Student: The target is a phasin family protein from Hufsiella arboris: MAILNVSDLLNTMLGAAKESAAEKWPVMKDLATLSFKNISQNLVQIELMKLKGTITEEQSKLLIEMQKNAFKMMLLAQETVGLLIVEHTLNAALDAVRAVVNTAVGWTII

The starting antibody Fv is: VH: QVQLVQSGAEVKKPGASVKVSCKASGYNLRYGIFNWVRQAPGQGLEWMGNIQLGGDYINYNEKFKNRVTMTRDTSTSTVYMELSSLRSEDTAVYYCARGLLASRGYWGQGTLVTVSS VL: DIVMTQSPDSLAVSLGERATINCKSSQSLLYEEVDADYLTWYQQKPGQPPKLLIYWADIRASGVPDRFSGSGSGTDFTLTISSLQAEDVAVYYCQNYYDSTATFGGGTKVEIK

A model of the two together, with the target as the first chain:
């Protein structure tokens, strides 16, 4: 059984994001860190709400899509990087935690 | 699932160093965070620190930070814990564990380090 | 570092009776954004690594019998075994996992009286 921890998720995603963004990471780091913290908190919230029976799989997927869109909007608003790098960075971060998250929650939410 | 296999038991003299390895297999290993925990005979569990396999995150328990060094080799999915200036009270079983998971499949089998004069 | 203090150090309880173990942290373990406490309870038998019993202070791990329950919030936490069984003889540890740290309490040895 996997237990989700906000800091563990955040640091795992940051490792993957830094590698993916490469030389662009310094200009993305602050806002990406803020966004990944929010995503990590939402993933833990989804686990807790599922355990309490207060969220559905469809609601969880919608919340995650909203967070992914917020990440893209926040990073593009800086006007320092393009959509392709922003999407690759987000996808690398989510890939790094995908199996742990989906196993812990018991749904395929990312 | 994750499996963690540790190096074998070691006998050391006071003042020496020991380096324990932990080889991981399974999914989501590349950026995973691995903990080192020790347990002296008849004593409780003591967290020593953690290290990220494929990233920059390392966090040491303040008690050990001047004597412990954690390293990794991403090509072999292996993390290491080296404890220097060994004392008799460092005699313990040293465990690695993936994240904060406590299932037996997420803890290594343990490595006994005996420090004796 | 967050210091975890358990009490008592050992506890002798008759079969079928209630065992109560307390854990206190030096800082609040409540993560307000998710309204839950970063506190786990483990059971350890000789020669074995620890086994997870409770996480988020009060959620039983899969396969853990109903007689185990966790309670508390903030800095004060309790593990209760409602009706002690022979197989529950073990050492019990609380652990915080706030901010990716993993400090443990000193442990409570539970024995049959």

All structures and effects discussed here are computed predictions rather than measurements, and real binding may differ.

Numbering each chain sequentially, could heavy N28G/R30L/I33L/S103N weaken the interaction with the target?

Tutor: Heavy N28 hydrogen-bonds to the backbone of target D95 and A99, and heavy R30 forms a salt bridge with target E19. Heavy I33 grazes target D8, N11 and T12, and heavy S103 grazes target M1. Yes, it likely weakens it greatly, so the start remains the incumbent. No reliable binding arrangement emerges. Losing the polar links may matter, but no single mutation can be blamed.

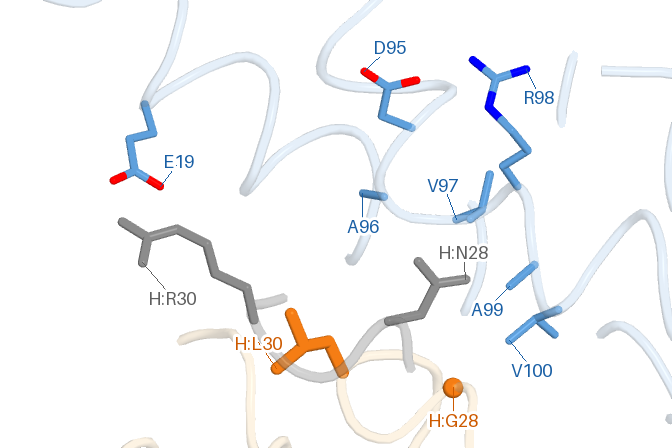
Heavy N28G/R30L near target E19 and D95 through V100, with old side chains gray, new ones orange and target residues blue. Each close-up shows one of several predicted models, with close polar atoms joined by dashes; the text follows the consensus of the predictions, so the two can differ.

Student: How would you classify heavy Y31L/D56Y with light V34W/S62T: enhancing, neutral or detrimental?

Tutor: Heavy Y31 lies against target T12, G15, A16 and E19, hydrogen-bonding to the last, while heavy D56 pairs with target K18. Light V34 rests on target V44, Q45 and L48, and light S62 brushes target M1. Strongly detrimental, by prediction, and the binder's placement becomes uncertain. Plausibly leucine cannot cover the helix as a ring does, though the lost charge or bulky tryptophan could also be responsible.

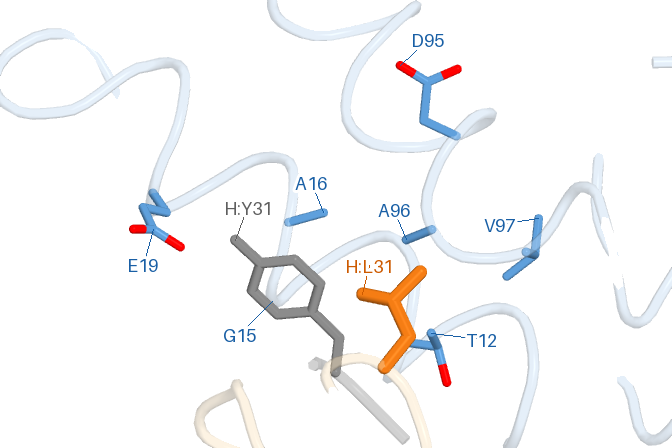
Heavy Y31L, overlaid on the earlier pose, with target T12, G15, A16 and E19.

Student: How does light Y31R look for binding?

Tutor: This CDR-L1 tyrosine contacts target V6 and Q41 and hydrogen-bonds to that glutamine. Very poor; predicted binding deteriorates sharply, leaving no dependable pose. A long, positively charged side chain may be ill suited to this spot.

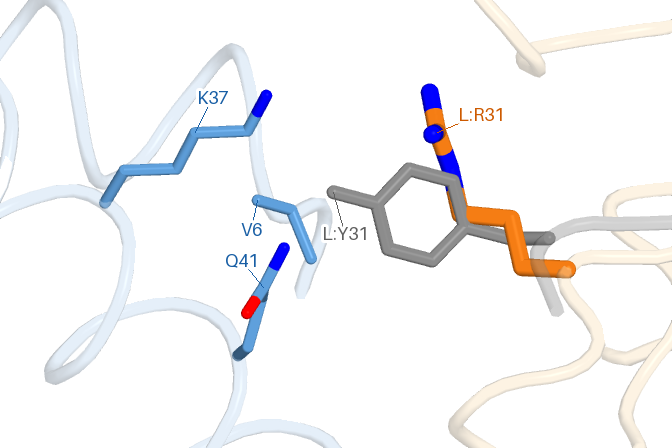
Light Y31R, overlaid on the earlier pose, with target V6, K37 and Q41.

Student: So if I introduce light T40I, does binding go down?

Tutor: Light T40 only skims target I3. No, binding is expected to hold steady, and the incumbent stays. Isoleucine skims the same residue, while light E33 loses its backbone hydrogen bond to target Q45. The position seems too peripheral for extra hydrophobicity to pay.

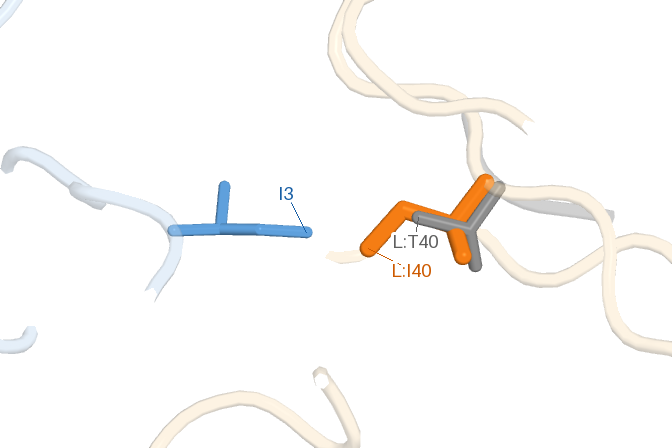
Light T40I beside target I3.

Student: After heavy R30Y, how well does this binder bind?

Tutor: That arginine supplies the salt bridge to target E19. Probably about as well as before, so the mutation is not kept. Tyrosine hardly reaches the glutamate, and light Y97 gains a hydrogen bond to target D8. The bridge may be dispensable, as charge pairs exposed to water often are, or the new bond may compensate.

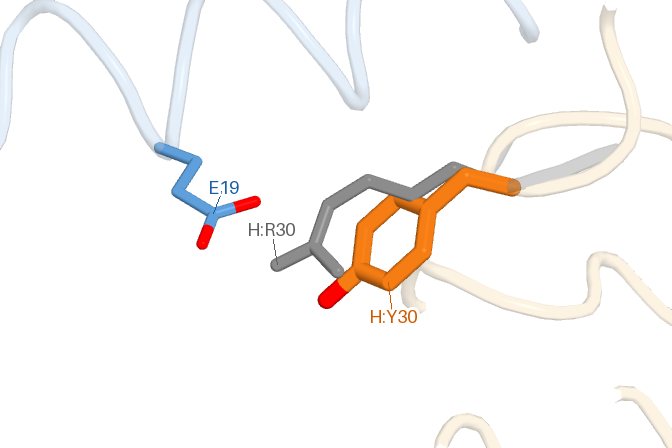
Heavy R30Y beside target E19.

Student: Does heavy Y27I reduce how well the binder holds on?

Tutor: Heavy Y27, in CDR-H1, leans on target A99. Yes, the predicted hold is greatly reduced, with no trustworthy placement. A shorter, branched isoleucine may fail to replace the broad ring, either against the target or in supporting the loop.

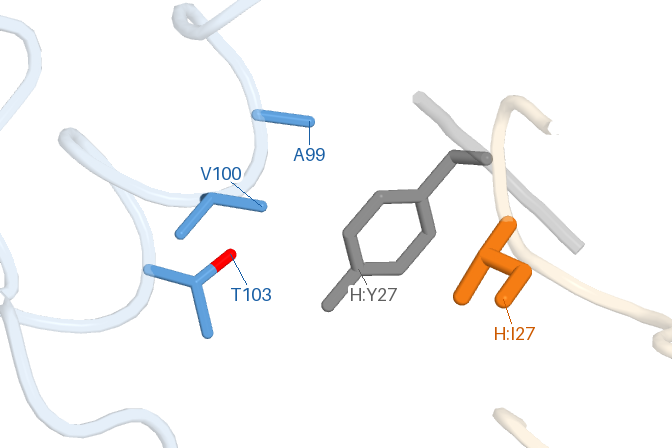
Heavy Y27I, overlaid on the earlier pose, with target A99, V100 and T103.

Student: Could light Y31D weaken the interaction?

Tutor: This again replaces the tyrosine that meets target V6 and hydrogen-bonds to target Q41. Unlikely; it should strengthen it, and this becomes the incumbent. Aspartate merely brushes target V6, so the contacts don't explain the gain. Given arginine's result, small size or negative charge may suit the site.

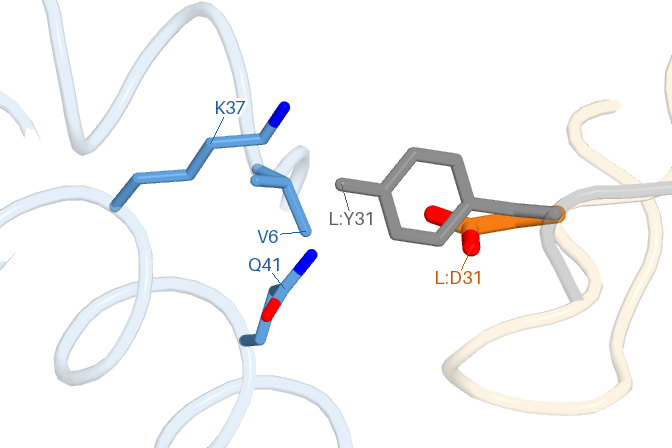
Light Y31D with target V6, K37 and Q41.

Student: On that background, is heavy I33Y enhancing, neutral or detrimental?

Tutor: In the incumbent, heavy I33 sits against target D8. Detrimental to predicted affinity, so it is dropped. Tyrosine keeps that contact and hydrogen-bonds to target N11. Its neighbours gain contacts too, but heavy Y31 stops packing against target E19. The larger ring may shift CDR-H1 at a cost the new bonds cannot repay.

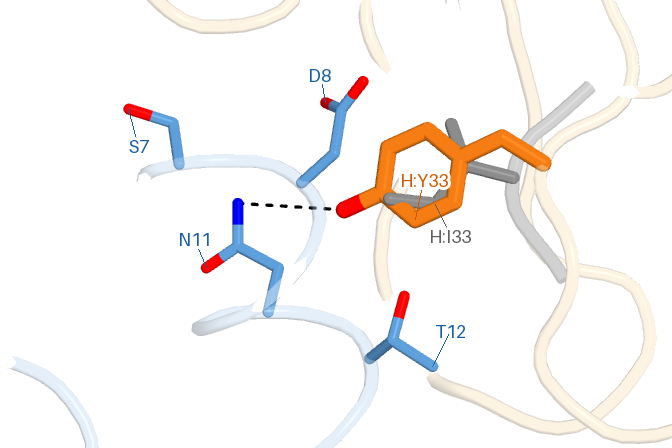
Heavy I33Y with target S7, D8, N11 and T12.

Student: How does heavy G32A look?

Tutor: The glycine has no consistent target contact. Unremarkable, with predicted binding about unchanged, so the incumbent stands. Alanine just reaches target T12. Heavy Y27 picks up target V100 and heavy N28 picks up target A96 and V97, but heavy I33 leaves target D8 and light D99 loses its hydrogen bond to target S7. These shifts may cancel.

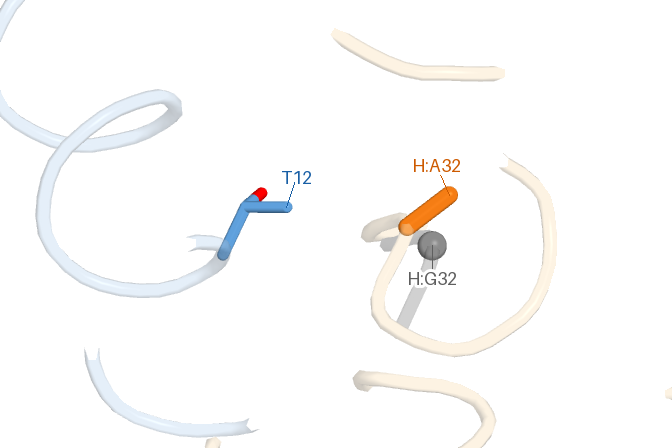
Heavy G32A beside target T12.

Student: If I introduce heavy Q52N, does binding go down?

Tutor: Heavy Q52, in CDR-H2, hydrogen-bonds to the backbone of target N11. Yes, it is predicted to drop, so glutamine stays. Asparagine touches that residue without making the bond. The salt bridge from heavy D56 to target K18 also disappears, as does heavy Y27's contact with target A99. The same amide, one carbon shorter, probably cannot reach its partner.

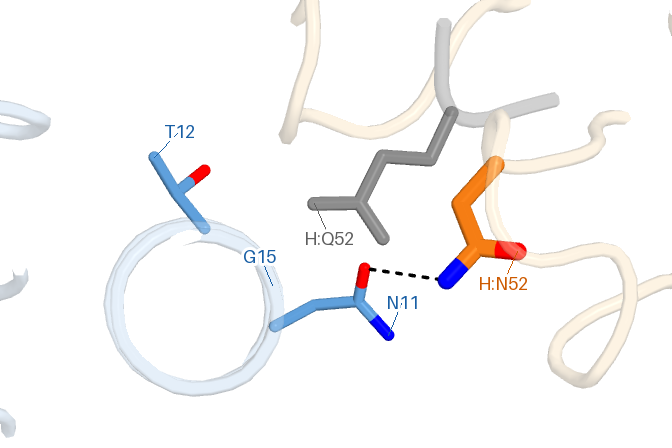
Heavy Q52N with target N11, T12 and G15.

Student: After heavy I33Y/L100R with light A36Y/Y38F, how well does it bind?

Tutor: Heavy I33 and L100 contact target D8 and L4 respectively, while light A36 and Y38 meet target L48 and N5. Probably far less well than before, with no clear pose. Heavy I33Y is already unfavorable alone, and placing a charge or a large ring against the target's leucines may add to the damage.

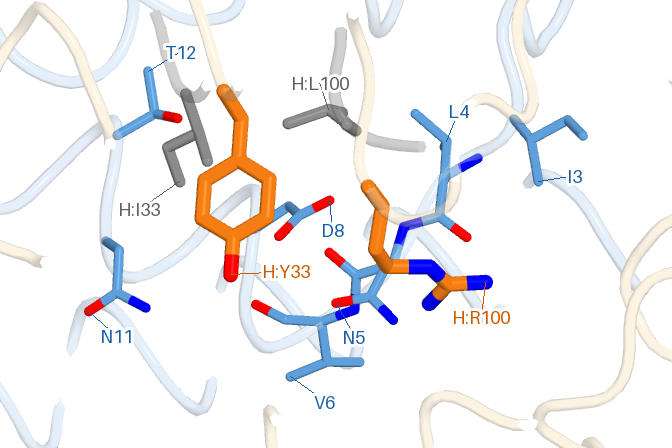
Heavy I33Y/L100R, overlaid on the earlier pose, with target L4, N5, D8 and N11.

Student: Does heavy G54L/Y57G with light D31E/I59L loosen the hold?

Tutor: Heavy G54 grazes target G15, and heavy Y57 covers target N11. Light D31 brushes target V6, and light I59 rests on target L51. Yes, the modelled hold is much reduced, and no convincing complex forms. Leucine may crowd the helix where glycine fits, and removing the ring may uncover target N11, but this round cannot separate the causes.

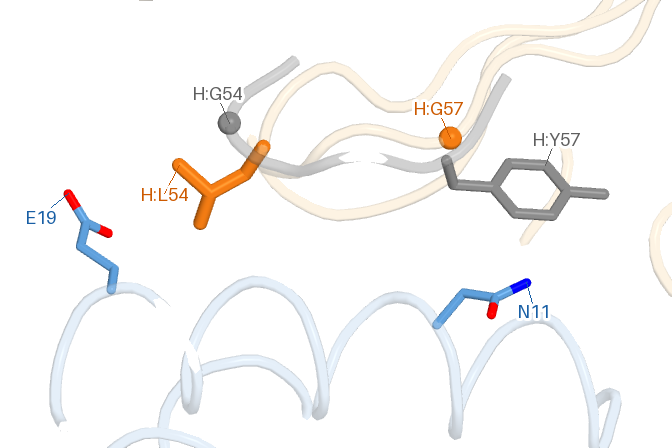
Heavy G54L/Y57G with target N11 and E19.

Student: Could heavy Y27W/Q52T/L101F with light S100Y weaken the interaction?

Tutor: Heavy Y27 contacts target A99, while heavy L101 has no stable partner in this incumbent. Heavy Q52 and light S100 hydrogen-bond to the target backbone at N11 and D8 respectively. Yes, it likely weakens it severely, leaving the pose unresolved. Backbone bonds demand precise reach, so replacing both side chains is a plausible cause, as is crowding by the larger rings.

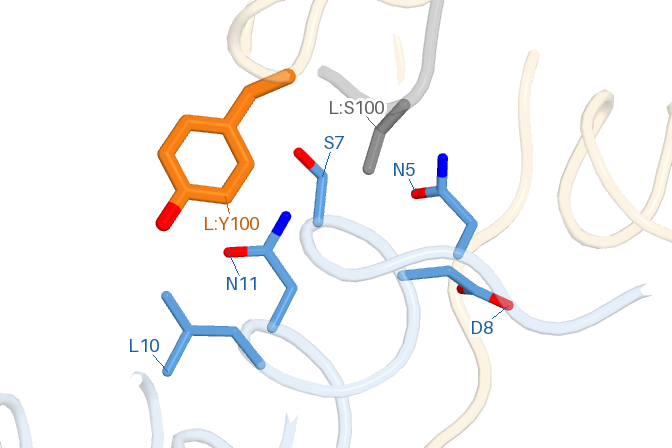
Light S100Y with target N5, S7, D8, L10 and N11.

Student: How would you classify heavy Y31F/G32A/Y57F with light Y38Q?

Tutor: Heavy Y31 lies on target G15, A16 and E19, hydrogen-bonding to the glutamate, and heavy G32 lacks a steady contact. Heavy Y57 meets target N11, and light Y38 meets target N5. Enhancing, by prediction, and all four mutations enter the incumbent.

Heavy F31 gives up the hydroxyl bond but keeps the packing, extends it to target T12 and bonds to that residue through its own backbone. Heavy F57 still covers target N11, heavy A32 grazes target T12, and light Q38 only brushes target N5. Light V34 and A36 lose target L48. The two heavy-chain rings seem to matter more than their hydroxyls, although no mutation earns individual credit. Heavy Y27 and N28 gain the same contacts as with the neutral heavy G32A alone, so those hardly explain the improvement.

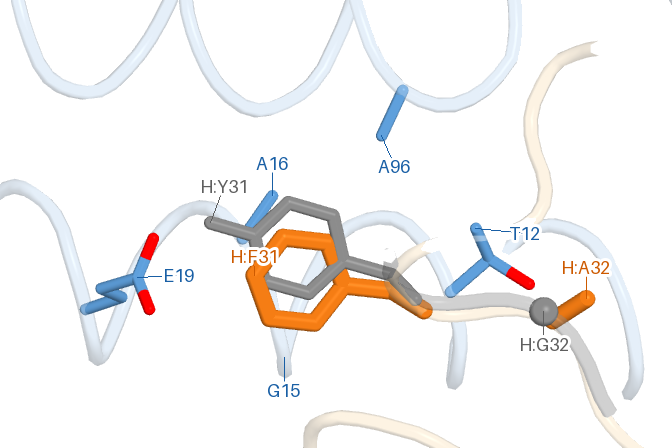
Heavy Y31F/G32A with target T12, G15, A16, E19 and A96.

Student: How does light Y97S look for binding?

Tutor: This CDR-L3 tyrosine presses against target N5. Promising: predicted binding improves, making this the incumbent. Light S97 hydrogen-bonds to that asparagine through its own backbone. Light D31 gains a hydrogen bond to target Q41 and light W56 reaches target I3, although some contacts vanish, including heavy F31's backbone bond to target T12. A smaller side chain may let the target's N-terminal loop settle better against the light chain.

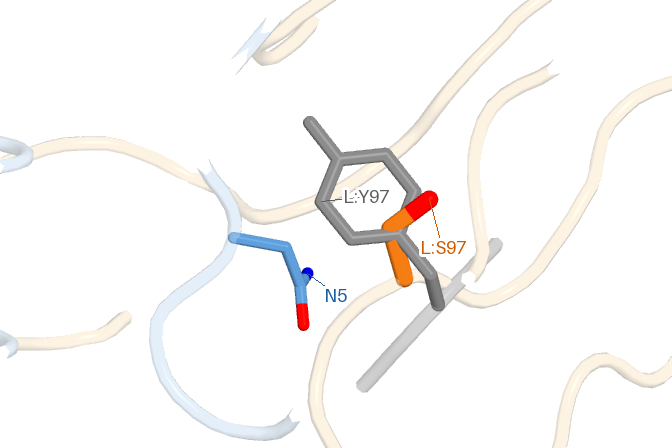
Light Y97S beside target N5.

Student: And if I introduce heavy Y27I/I33F with light D31W/Y55L, does binding go down?

Tutor: Heavy Y27 now contacts target A99 and V100, and heavy I33 meets target N11. Light D31 bonds to target Q41, while the framework residue light Y55 touches target I3 and L51. Yes, it is expected to drop steeply, so the incumbent stays.

Heavy I27 retains only target A99, and heavy F33 stays on target N11. Light W31 spreads over target V6, Q41, V44 and Q45 without the hydrogen bond. Light L55 touches target M1 and L51, and both it and heavy L101 lose target I3. The tryptophan's broad contact apparently cannot offset the losses, and heavy I27 is suspect from its earlier round.

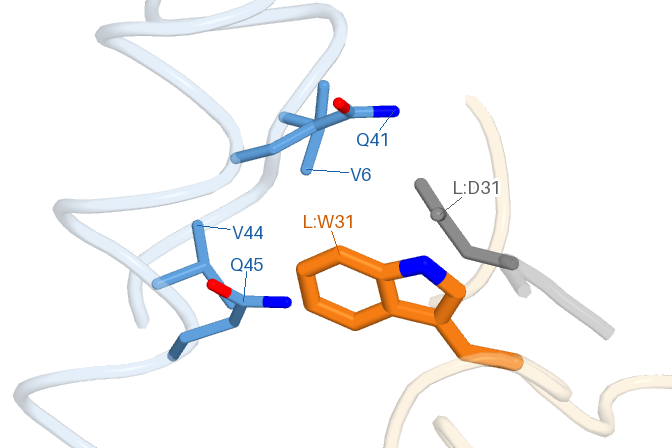
Light D31W with target V6, Q41, V44 and Q45.

Student: Which design comes out best overall?

Tutor: The one carrying heavy Y31F/G32A/Y57F and light Y31D/Y38Q/Y97S. It is predicted to bind far better than the start, with a confidently modelled interface.

Its sequence is: VH: QVQLVQSGAEVKKPGASVKVSCKASGYNLRFAIFNWVRQAPGQGLEWMGNIQLGGDFINYNEKFKNRVTMTRDTSTSTVYMELSSLRSEDTAVYYCARGLLASRGYWGQGTLVTVSS VL: DIVMTQSPDSLAVSLGERATINCKSSQSLLDEEVDADQLTWYQQKPGQPPKLLIYWADIRASGVPDRFSGSGSGTDFTLTISSLQAEDVAVYYCQNSYDSTATFGGGTKVEIK

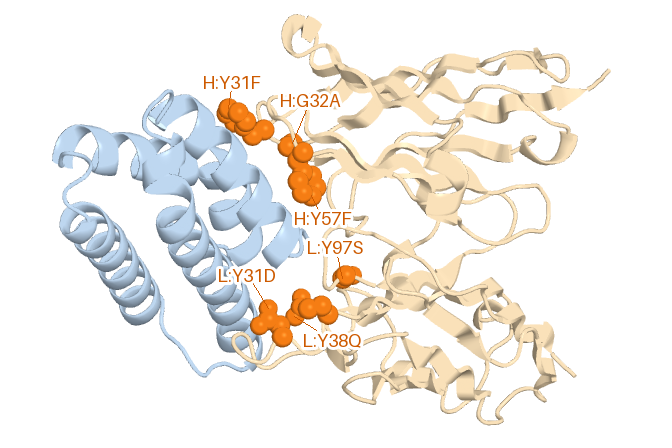
The final complex, with the target pale blue, the binder pale orange and side chains that differ from the start as orange spheres.

Student: What does this target want from a binder?

Tutor: The predictions favor aromatic rings at heavy 31 and 57 along the target helix from N11 to E19, with phenylalanine sufficient. Heavy Q52 provides the reach to that helix's backbone, and heavy D56 pairs with target K18, whereas heavy R30's salt bridge appears optional. Around target D95 to V100, they favor tyrosine at heavy 27 beside the hydrogen-bonding heavy N28.

On the light chain, they favor small polar residues: aspartate at 31 facing target Q41, and serine at 97 beside target N5. The target's hydrophobic I3, V44, L48 and L51 are covered by light V34, Y55 and W56 together with heavy L101.

They disfavor isoleucine at heavy 27, tyrosine at heavy 33, a shorter amide at heavy 52 and arginine at light 31. Combinations that add bulky residues while removing established contacts also fare badly, so fit appears to count for more than added contact.